Researcher: The target is a YdhG-like domain-containing protein from Bacteroidota.

Target sequence: MYLSYTSVDDYIINQKPEVQERLLWIKSILEKNYPNATAHILYGMPAYKINKKPLVYFAVYEKHLGFYATPGTHEAFKSNLVGYKTGKGSVQFPLKQTLPEELIQAMIAHRAQCILQNK

Starting minibinder: EDLVRQLYFIFNEIAKISEIDDEEDAIIAVENAEDILEDLLDEYEDDDEKLSKEVRRAFKEFKQAIDDFFDERFGDDDD

This is the structural model for those sequences.
């Protein structure tokens, strides 16, 4: 049986050093901008919720950072995600590129607004 | 290794979806699980293509079972 990480910080410290700064940045904007969000480890990765609803999940893989802000948010940003590999509620940010920080913040804000409006 | 370990965590979360009473919350949970699973499988596709296909097939069957479960409980469909 595999043991899960005990916290978002535990997840981050266990990743390769070259990706830790990116993960810390995402954690910091979530906790700074959404102090009422709760942090969890779900699916073996960091997960944040507001009002028990998913705000965002993220994880690092061999070649990309996976970012999951639910299908409705990803659809709303479909034109902004052109150029990335995407699924219905996922986008891959290549580790060989810098993170699109403004886009990430905008998507999180959109999802947070949807949660607060019960959408 | 890493693929098997991550699949273990994903399917542990998937198993909890059957405990969700609210249909919309369950649908969101299934969609989140699918997004994460497909992203993981895409990363490792070249490493084990047969395993990836089998996992995708199993998850599609799970999705159908969840859909059927809620259709039976809410029986308000009149198409």
């Amino acid at each position: 049986m595999y043991l899960s990480y005990t916290s978002v910080d535990d997840y981050i410290i266990n990743q390769k050093p070259e990706v830790q700064e990116r993960l810390l940045w995402i954690k910091s904007i979530l906790e700074k901008n959404y102090p009422n969000a709760t942090a969890h480890i779900l699916y073996g990765m960091p997960a944040y919720k507001i009002n028990k609803k998913p705000l965002v999940y993220f994880a690092v893989y061999e070649k990309h950072l996976g970012f999951y802000a639910t299908p409705g948010t990803h659809e709303a940003f479909k034109s902004n995600l052109v150029g990335y590999k995407t699924g219905k509620g996922s986008v891959q940010f290549p580790l060989k590129q810098t993170l699109p920080e403004e886009l990430i913040q905008a998507m999180i804000a959109h999802r947070a607004q949807c949660i607060l409006q019960n959408k | 290794e890493d693929l098997v370990r991550q699949l273990y965590f994903i399917f542990n979360e998937i198993a909890k979806i059957s405990e969700i009473d609210d249909e919309e919350d369950a649908i969101i949970a299934v969609e989140n699980a699918e997004d994460i699973l497909e992203d993981l499988l895409d990363e490792y596709e070249d490493d084990d293509e047969k395993l990836s296909k089998e996992v995708r097939r199993a998850f599609k069957e799970f999705k159908q079972a969840i859909d059927d479960f809620f259709d039976e409980r809410f029986g308000d469909d009149d198409d």

Modeller: All structures and binding outcomes here are computed predictions, and none has been measured.

Researcher: The first mutant is Val4Trp, in the binder's first helix, where valine rests against the target's Tyr2. What happens?

Modeller: It comes out level with the starting design in the prediction, so Val4 stays. Tryptophan finds no steady partner and a few other contacts drop out, so the extra bulk seems to offer nothing.

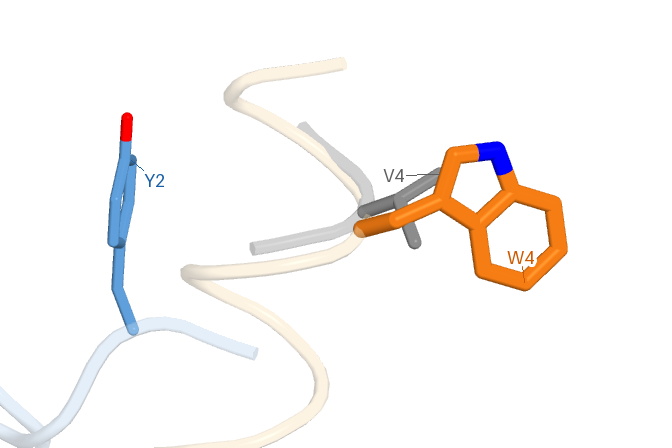
Val4Trp near target Tyr2, with the old side chain gray, the new one orange and target residues blue. Only one of the repeated predictions is pictured each time, with dashes for its possible hydrogen bonds; only those that persist from model to model count as bonds in the text.

Researcher: What about Asn32Leu, in the second helix? The asparagine only grazes target Tyr43, Pro54, Tyr57, Thr70 and Pro71.

Modeller: That comes out ahead and becomes the best design so far. Leucine settles against target Pro54 and Tyr57, and binder Ile28 also reaches Pro54. Those rings probably suit a nonpolar neighbour better than a polar amide.

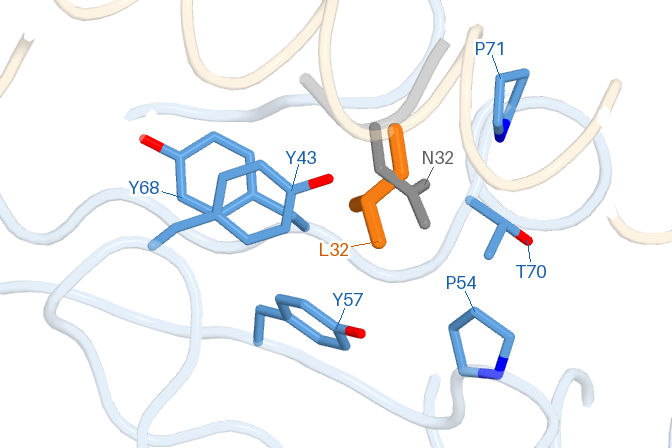
Asn32Leu among target Tyr43, Pro54, Tyr57, Tyr68, Thr70 and Pro71.

Researcher: And Leu32Pro, replacing that leucine against target Pro54 and Tyr57?

Modeller: It falls far behind, with no reliable binding pose predicted. Proline lacks the backbone NH that helical hydrogen bonding needs, so it likely distorts the helix.

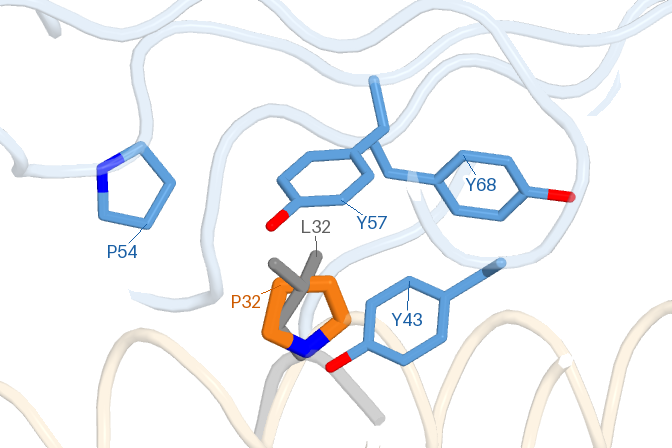
Leu32Pro beside target Tyr43, Pro54, Tyr57 and Tyr68.

Researcher: Further along that helix, Asp39 hydrogen-bonds to target Tyr68 and Gln92. How does Asp39Tyr fare?

Modeller: The prediction puts it far behind and cannot place the binder with confidence. A large ring probably cannot fit where the short carboxylate makes those bonds.

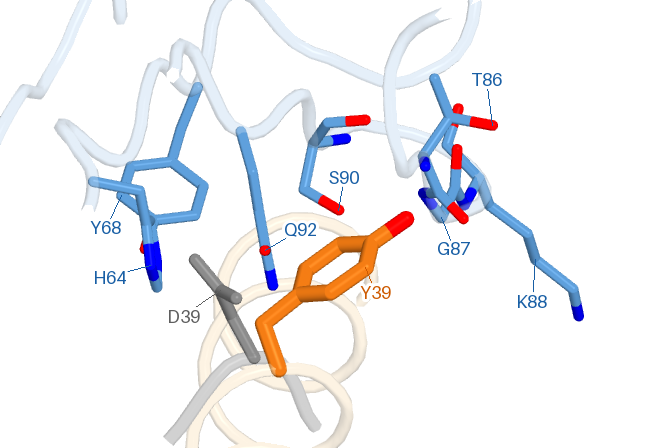
Asp39Tyr overlaid on the earlier pose, near target His64, Tyr68, Ser90 and Gln92.

Researcher: Glu1Lys reverses a charge at the binder's tip, which has no stable contact with the target. Does it matter?

Modeller: The two come out about even, so Glu1 remains. Lysine finds no partner either. A salt bridge from binder Glu31 to target Lys88 appears, along with some packing elsewhere, without a predicted benefit.

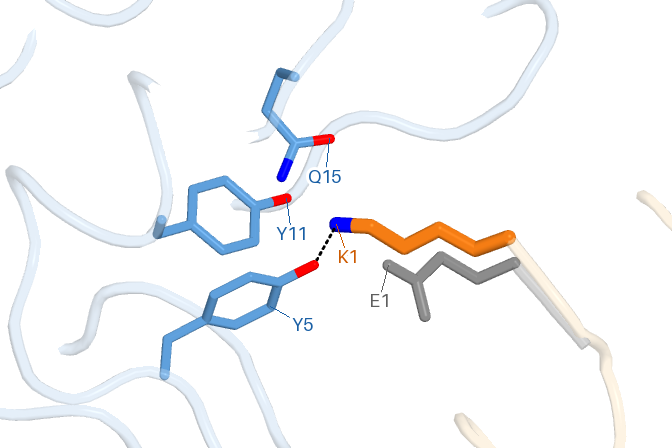
Glu1Lys with target Tyr5, Tyr11 and Gln15.

Researcher: Glu24, in the second helix, also lacks a steady partner. What does Glu24Trp do?

Modeller: It comes out far behind, and the modelled pose becomes uncertain. The contacts don't explain why.

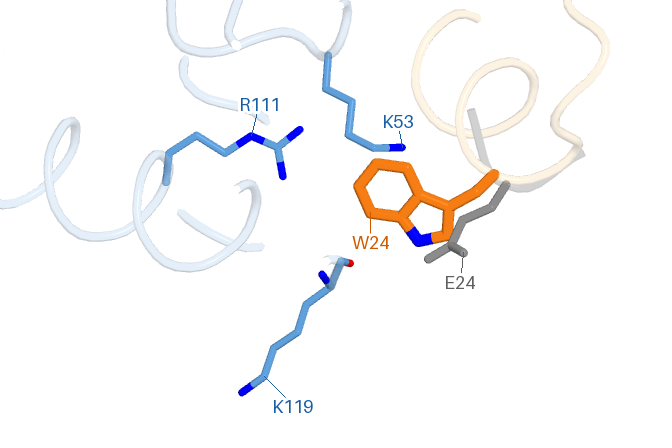
Glu24Trp overlaid on the earlier pose, with target Lys53, Arg111 and Lys119.

Researcher: Take Glu31Ser, Ile36Pro and Leu40Glu together, all in the second helix. Glu31 touches target Pro71, Ile36 nestles among target Tyr43, Met45 and Tyr68, and Leu40 brushes target Tyr61.

Modeller: This mutant lands far behind, without a dependable predicted pose. A mid-helix proline facing a hydrophobic patch is a plausible cause, but the swaps can't be judged separately.

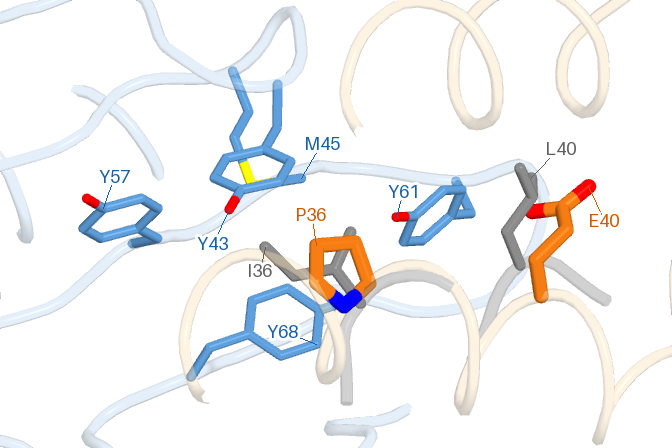
Ile36Pro and Leu40Glu overlaid on the earlier pose, with target Tyr43, Met45, Tyr57, Tyr61 and Tyr68.

Researcher: In the first helix, Arg5 leans on target Tyr2 and hydrogen-bonds to the backbone of target Leu3. What about Arg5His?

Modeller: It is roughly a tie in the prediction, and Arg5 stays. Histidine keeps the Tyr2 contact but loses the hydrogen bond, suggesting that bond contributes little.

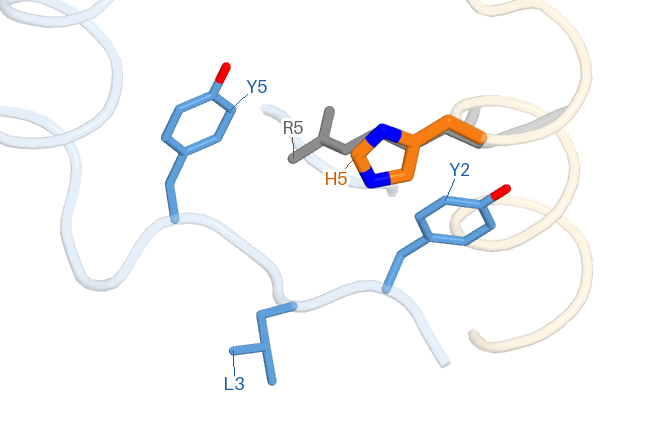
Arg5His beside target Tyr2, Leu3 and Tyr5.

Researcher: Suppose Arg5Met replaces that same arginine, while Ile36Leu changes the residue against target Tyr43, Met45 and Tyr68.

Modeller: The pair comes out far behind, and no convincing complex is predicted. Since position 5 tolerates histidine, I suspect leucine's different branching fits the patch poorly, though neither swap is isolated.

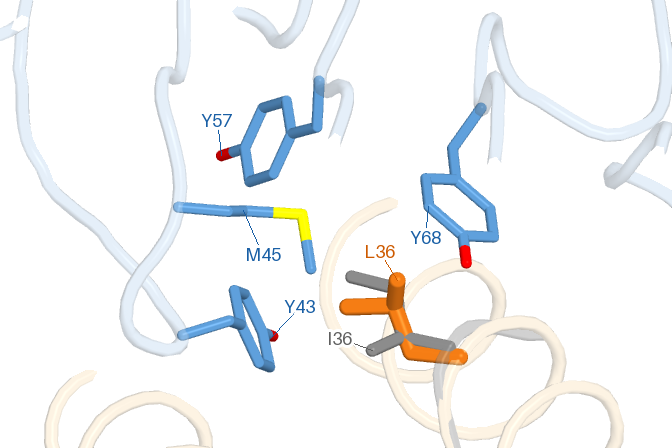
Ile36Leu overlaid on the earlier pose, among target Tyr43, Met45, Tyr57 and Tyr68.

Researcher: How about Glu1Gln with Asp35Ala? Glu1 has no regular partner, while Asp35, in the second helix, touches target Gly89 and hydrogen-bonds to its backbone.

Modeller: They come out ahead in the prediction, and both are carried forward. Gln1 stays free, and Ala35 still touches Gly89. Binder Leu40 now meets target Tyr61, while binder Asp42 and Glu43 hydrogen-bond to target Gln92 and His64, respectively. A small, uncharged residue may let the helix seat better, but Gln1 could also contribute.

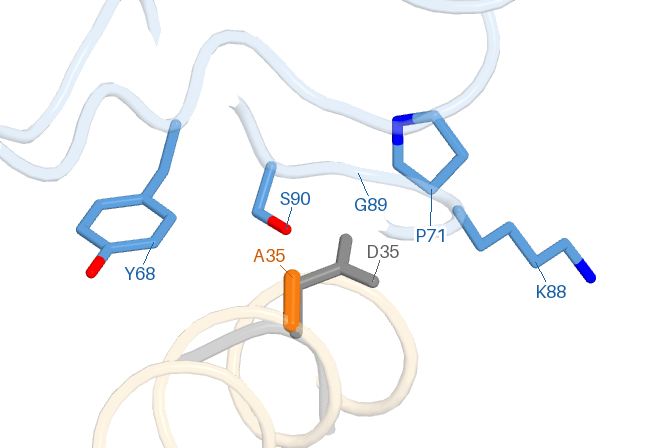
Asp35Ala near target Tyr68, Pro71, Lys88, Gly89 and Ser90.

Researcher: And Glu43Ser, at that helix's end? The glutamate lies against target Tyr61 and His64, bonds to the histidine and sits near target Glu62.

Modeller: It moves ahead, giving a new best design so far. Serine keeps only the Tyr61 contact. Removing the repulsion between neighbouring negative charges probably outweighs the lost hydrogen bond.

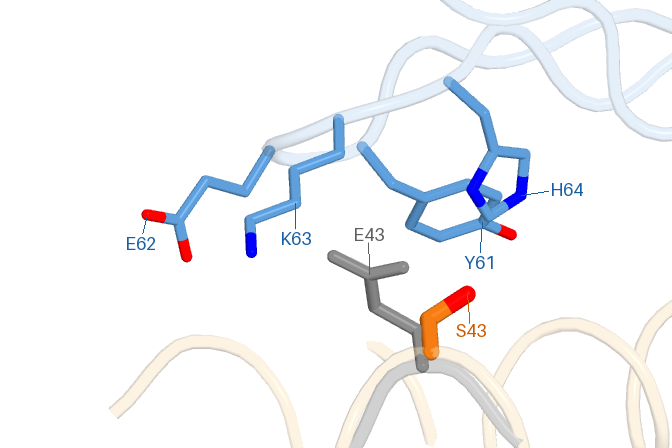
Glu43Ser beside target Tyr61, Glu62, Lys63 and His64.

Researcher: Next are Gln6His, Ile10Val and Asp47Ala together. In the first helix, Gln6 touches target Tyr61 and Ile10 touches target Tyr43. Asp47, in a loop, has no lasting contact.

Modeller: The prediction places this mutant ahead, so all three are kept. His6 holds on to Tyr61 and adds a hydrogen bond to the backbone of Tyr43, Val10 still meets Tyr43, and Ala47 stays free. Among other shifts, binder Ile36 reaches target Tyr57, and binder Ser43 replaces Asp39 in bonding to target His64. The new backbone bond may help anchor the first helix, but the credit belongs to the set.

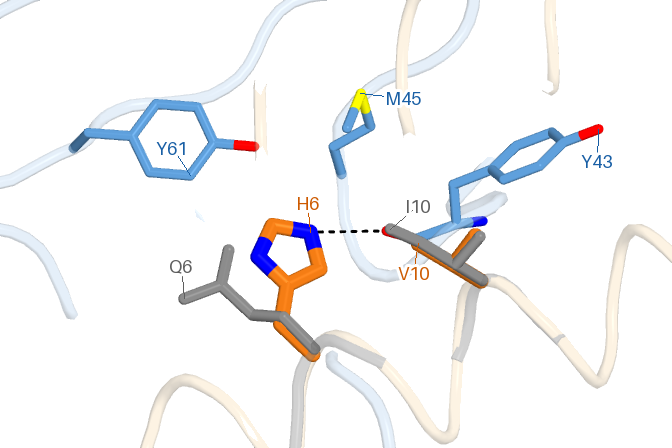
Gln6His and Ile10Val with target Tyr43, Met45 and Tyr61.

Researcher: What about Arg5Asp, Phe9Ala and Glu38Arg? Arg5 contacts target Tyr2 and Leu3. Phe9, in the first helix, spans target Tyr2, Leu3, Ser4, Tyr43 and Gly44. Glu38, in the second, has no steady partner.

Modeller: That combination comes out behind. Asp5 touches target Met1 and Tyr2 without the backbone bond, Ala9 only skims the surface, and Arg38 stays free. Losing the broad aromatic contact is a likely cause, though it isn't isolated.

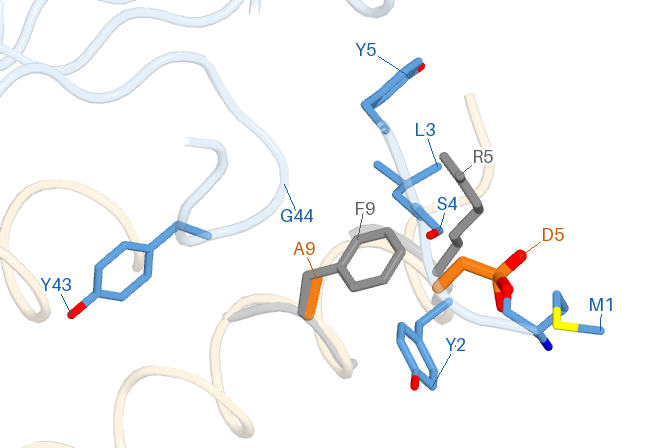
Phe9Ala and Arg5Asp near target Met1 through Tyr5, Tyr43 and Gly44.

Researcher: Binder Ile36 now sits among target Tyr43, Met45, Tyr57 and Tyr68. How does Ile36Glu do?

Modeller: Far behind, with no trustworthy pose in the prediction. Burying a charge among those rings and the methionine probably strips it of water with little in return.

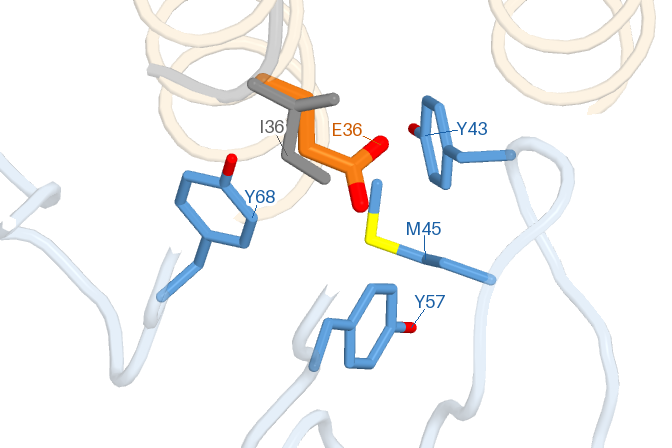
Ile36Glu overlaid on the earlier pose, among target Tyr43, Met45, Tyr57 and Tyr68.

Researcher: And Glu38Arg paired with the third-helix swap Ser52Asp? Neither original residue consistently touches the target.

Modeller: This mutant comes out far behind the best design so far. Neither new residue engages the target, and the contacts offer no explanation.

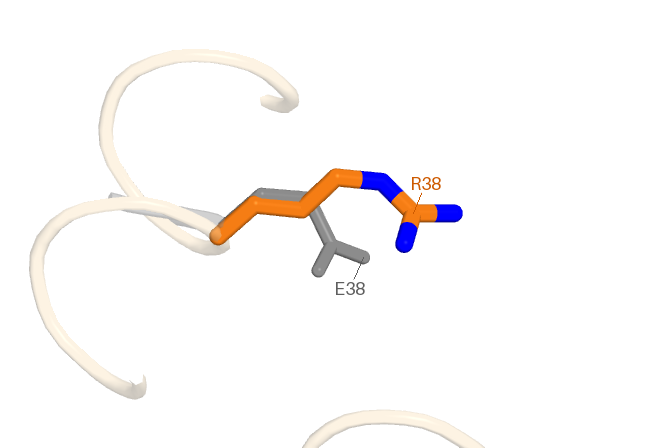
Glu38Arg, with no target residue close enough to draw.

Researcher: What if Phe9Ala comes with Ile36Val? Phe9 bridges the target's N-terminal stretch and Tyr43 loop, and Ile36 fills the tyrosine and methionine patch.

Modeller: It falls behind in the prediction. Ala9 merely brushes target Tyr43 and Gly44, while Val36 keeps Tyr43 and Tyr68 but loses Met45 and Tyr57. Binder Val4, Arg5 and Tyr8 also lose contacts. Both smaller side chains probably leave gaps, though their shares are unclear.

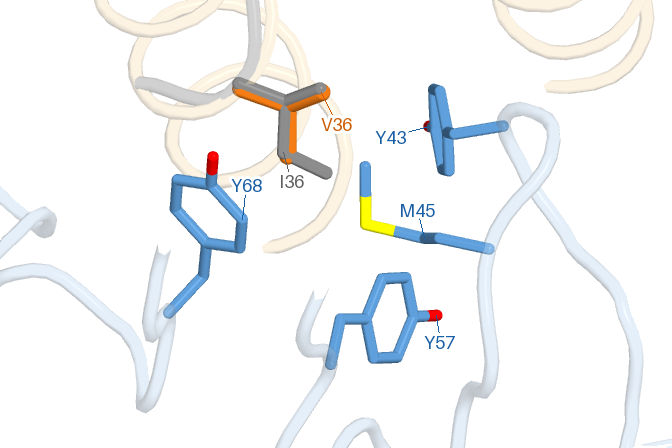
Ile36Val among target Tyr43, Met45, Tyr57 and Tyr68.

Researcher: Lys50, in the third helix, makes no stable target contact. What happens with Lys50Pro?

Modeller: It comes out behind. Proline has no partner either, but the interface shifts: binder Asp39 trades target Ser90 for His64, and binder Ile36 and Tyr44 lose target Tyr57 and Tyr61, respectively. The constrained backbone may alter how the helices sit.

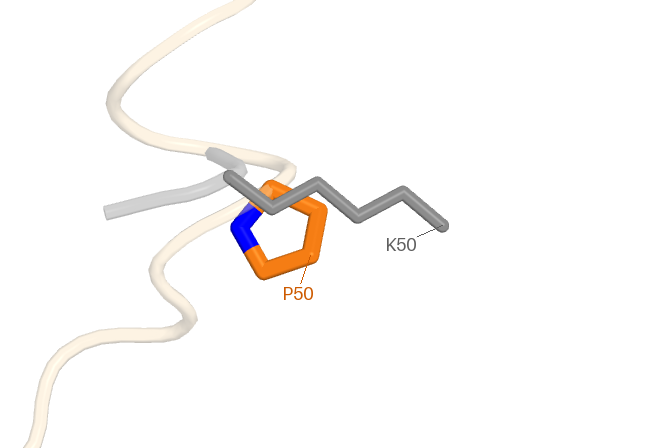
Lys50Pro, with no target residue near enough to show.

Researcher: Which design is best overall?

Modeller: The one carrying Glu1Gln, Gln6His, Ile10Val, Asn32Leu, Asp35Ala, Glu43Ser and Asp47Ala. It comes out far ahead of the start, with a confidently predicted interface.

Final sequence: QDLVRHLYFVFNEIAKISEIDDEEDAIIAVELAEAILEDLLDSYEDADEKLSKEVRRAFKEFKQAIDDFFDERFGDDDD

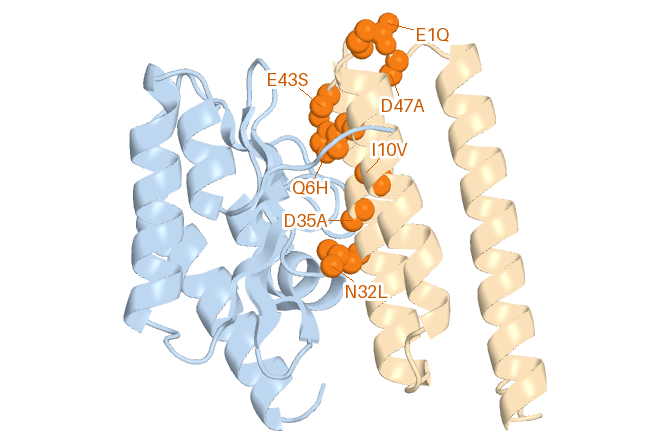
The final complex, with the target pale blue, the binder pale orange and side chains that differ from the start as orange spheres.

Researcher: So what does this target want from a binder?

Modeller: The predictions favor a closely fitted nonpolar centre: leucine at binder position 32 against target Pro54 and Tyr57, isoleucine at 36 among target Tyr43, Met45, Tyr57 and Tyr68, and probably phenylalanine at 9 across target Tyr2 and Tyr43. Around it, they favor aspartate at 39, bonding to target Tyr68 and Gln92, and a small, neutral serine at 43 near target Glu62. Alanine at 35 and histidine at 6 look useful, though only as parts of combined swaps.

They disfavor proline in the helices, a bulky ring at 39, negative charge at 36 or 43, and shrinking 9 and 36 together. Positions without steady target contacts also need care, since swaps there can sharply weaken predicted binding.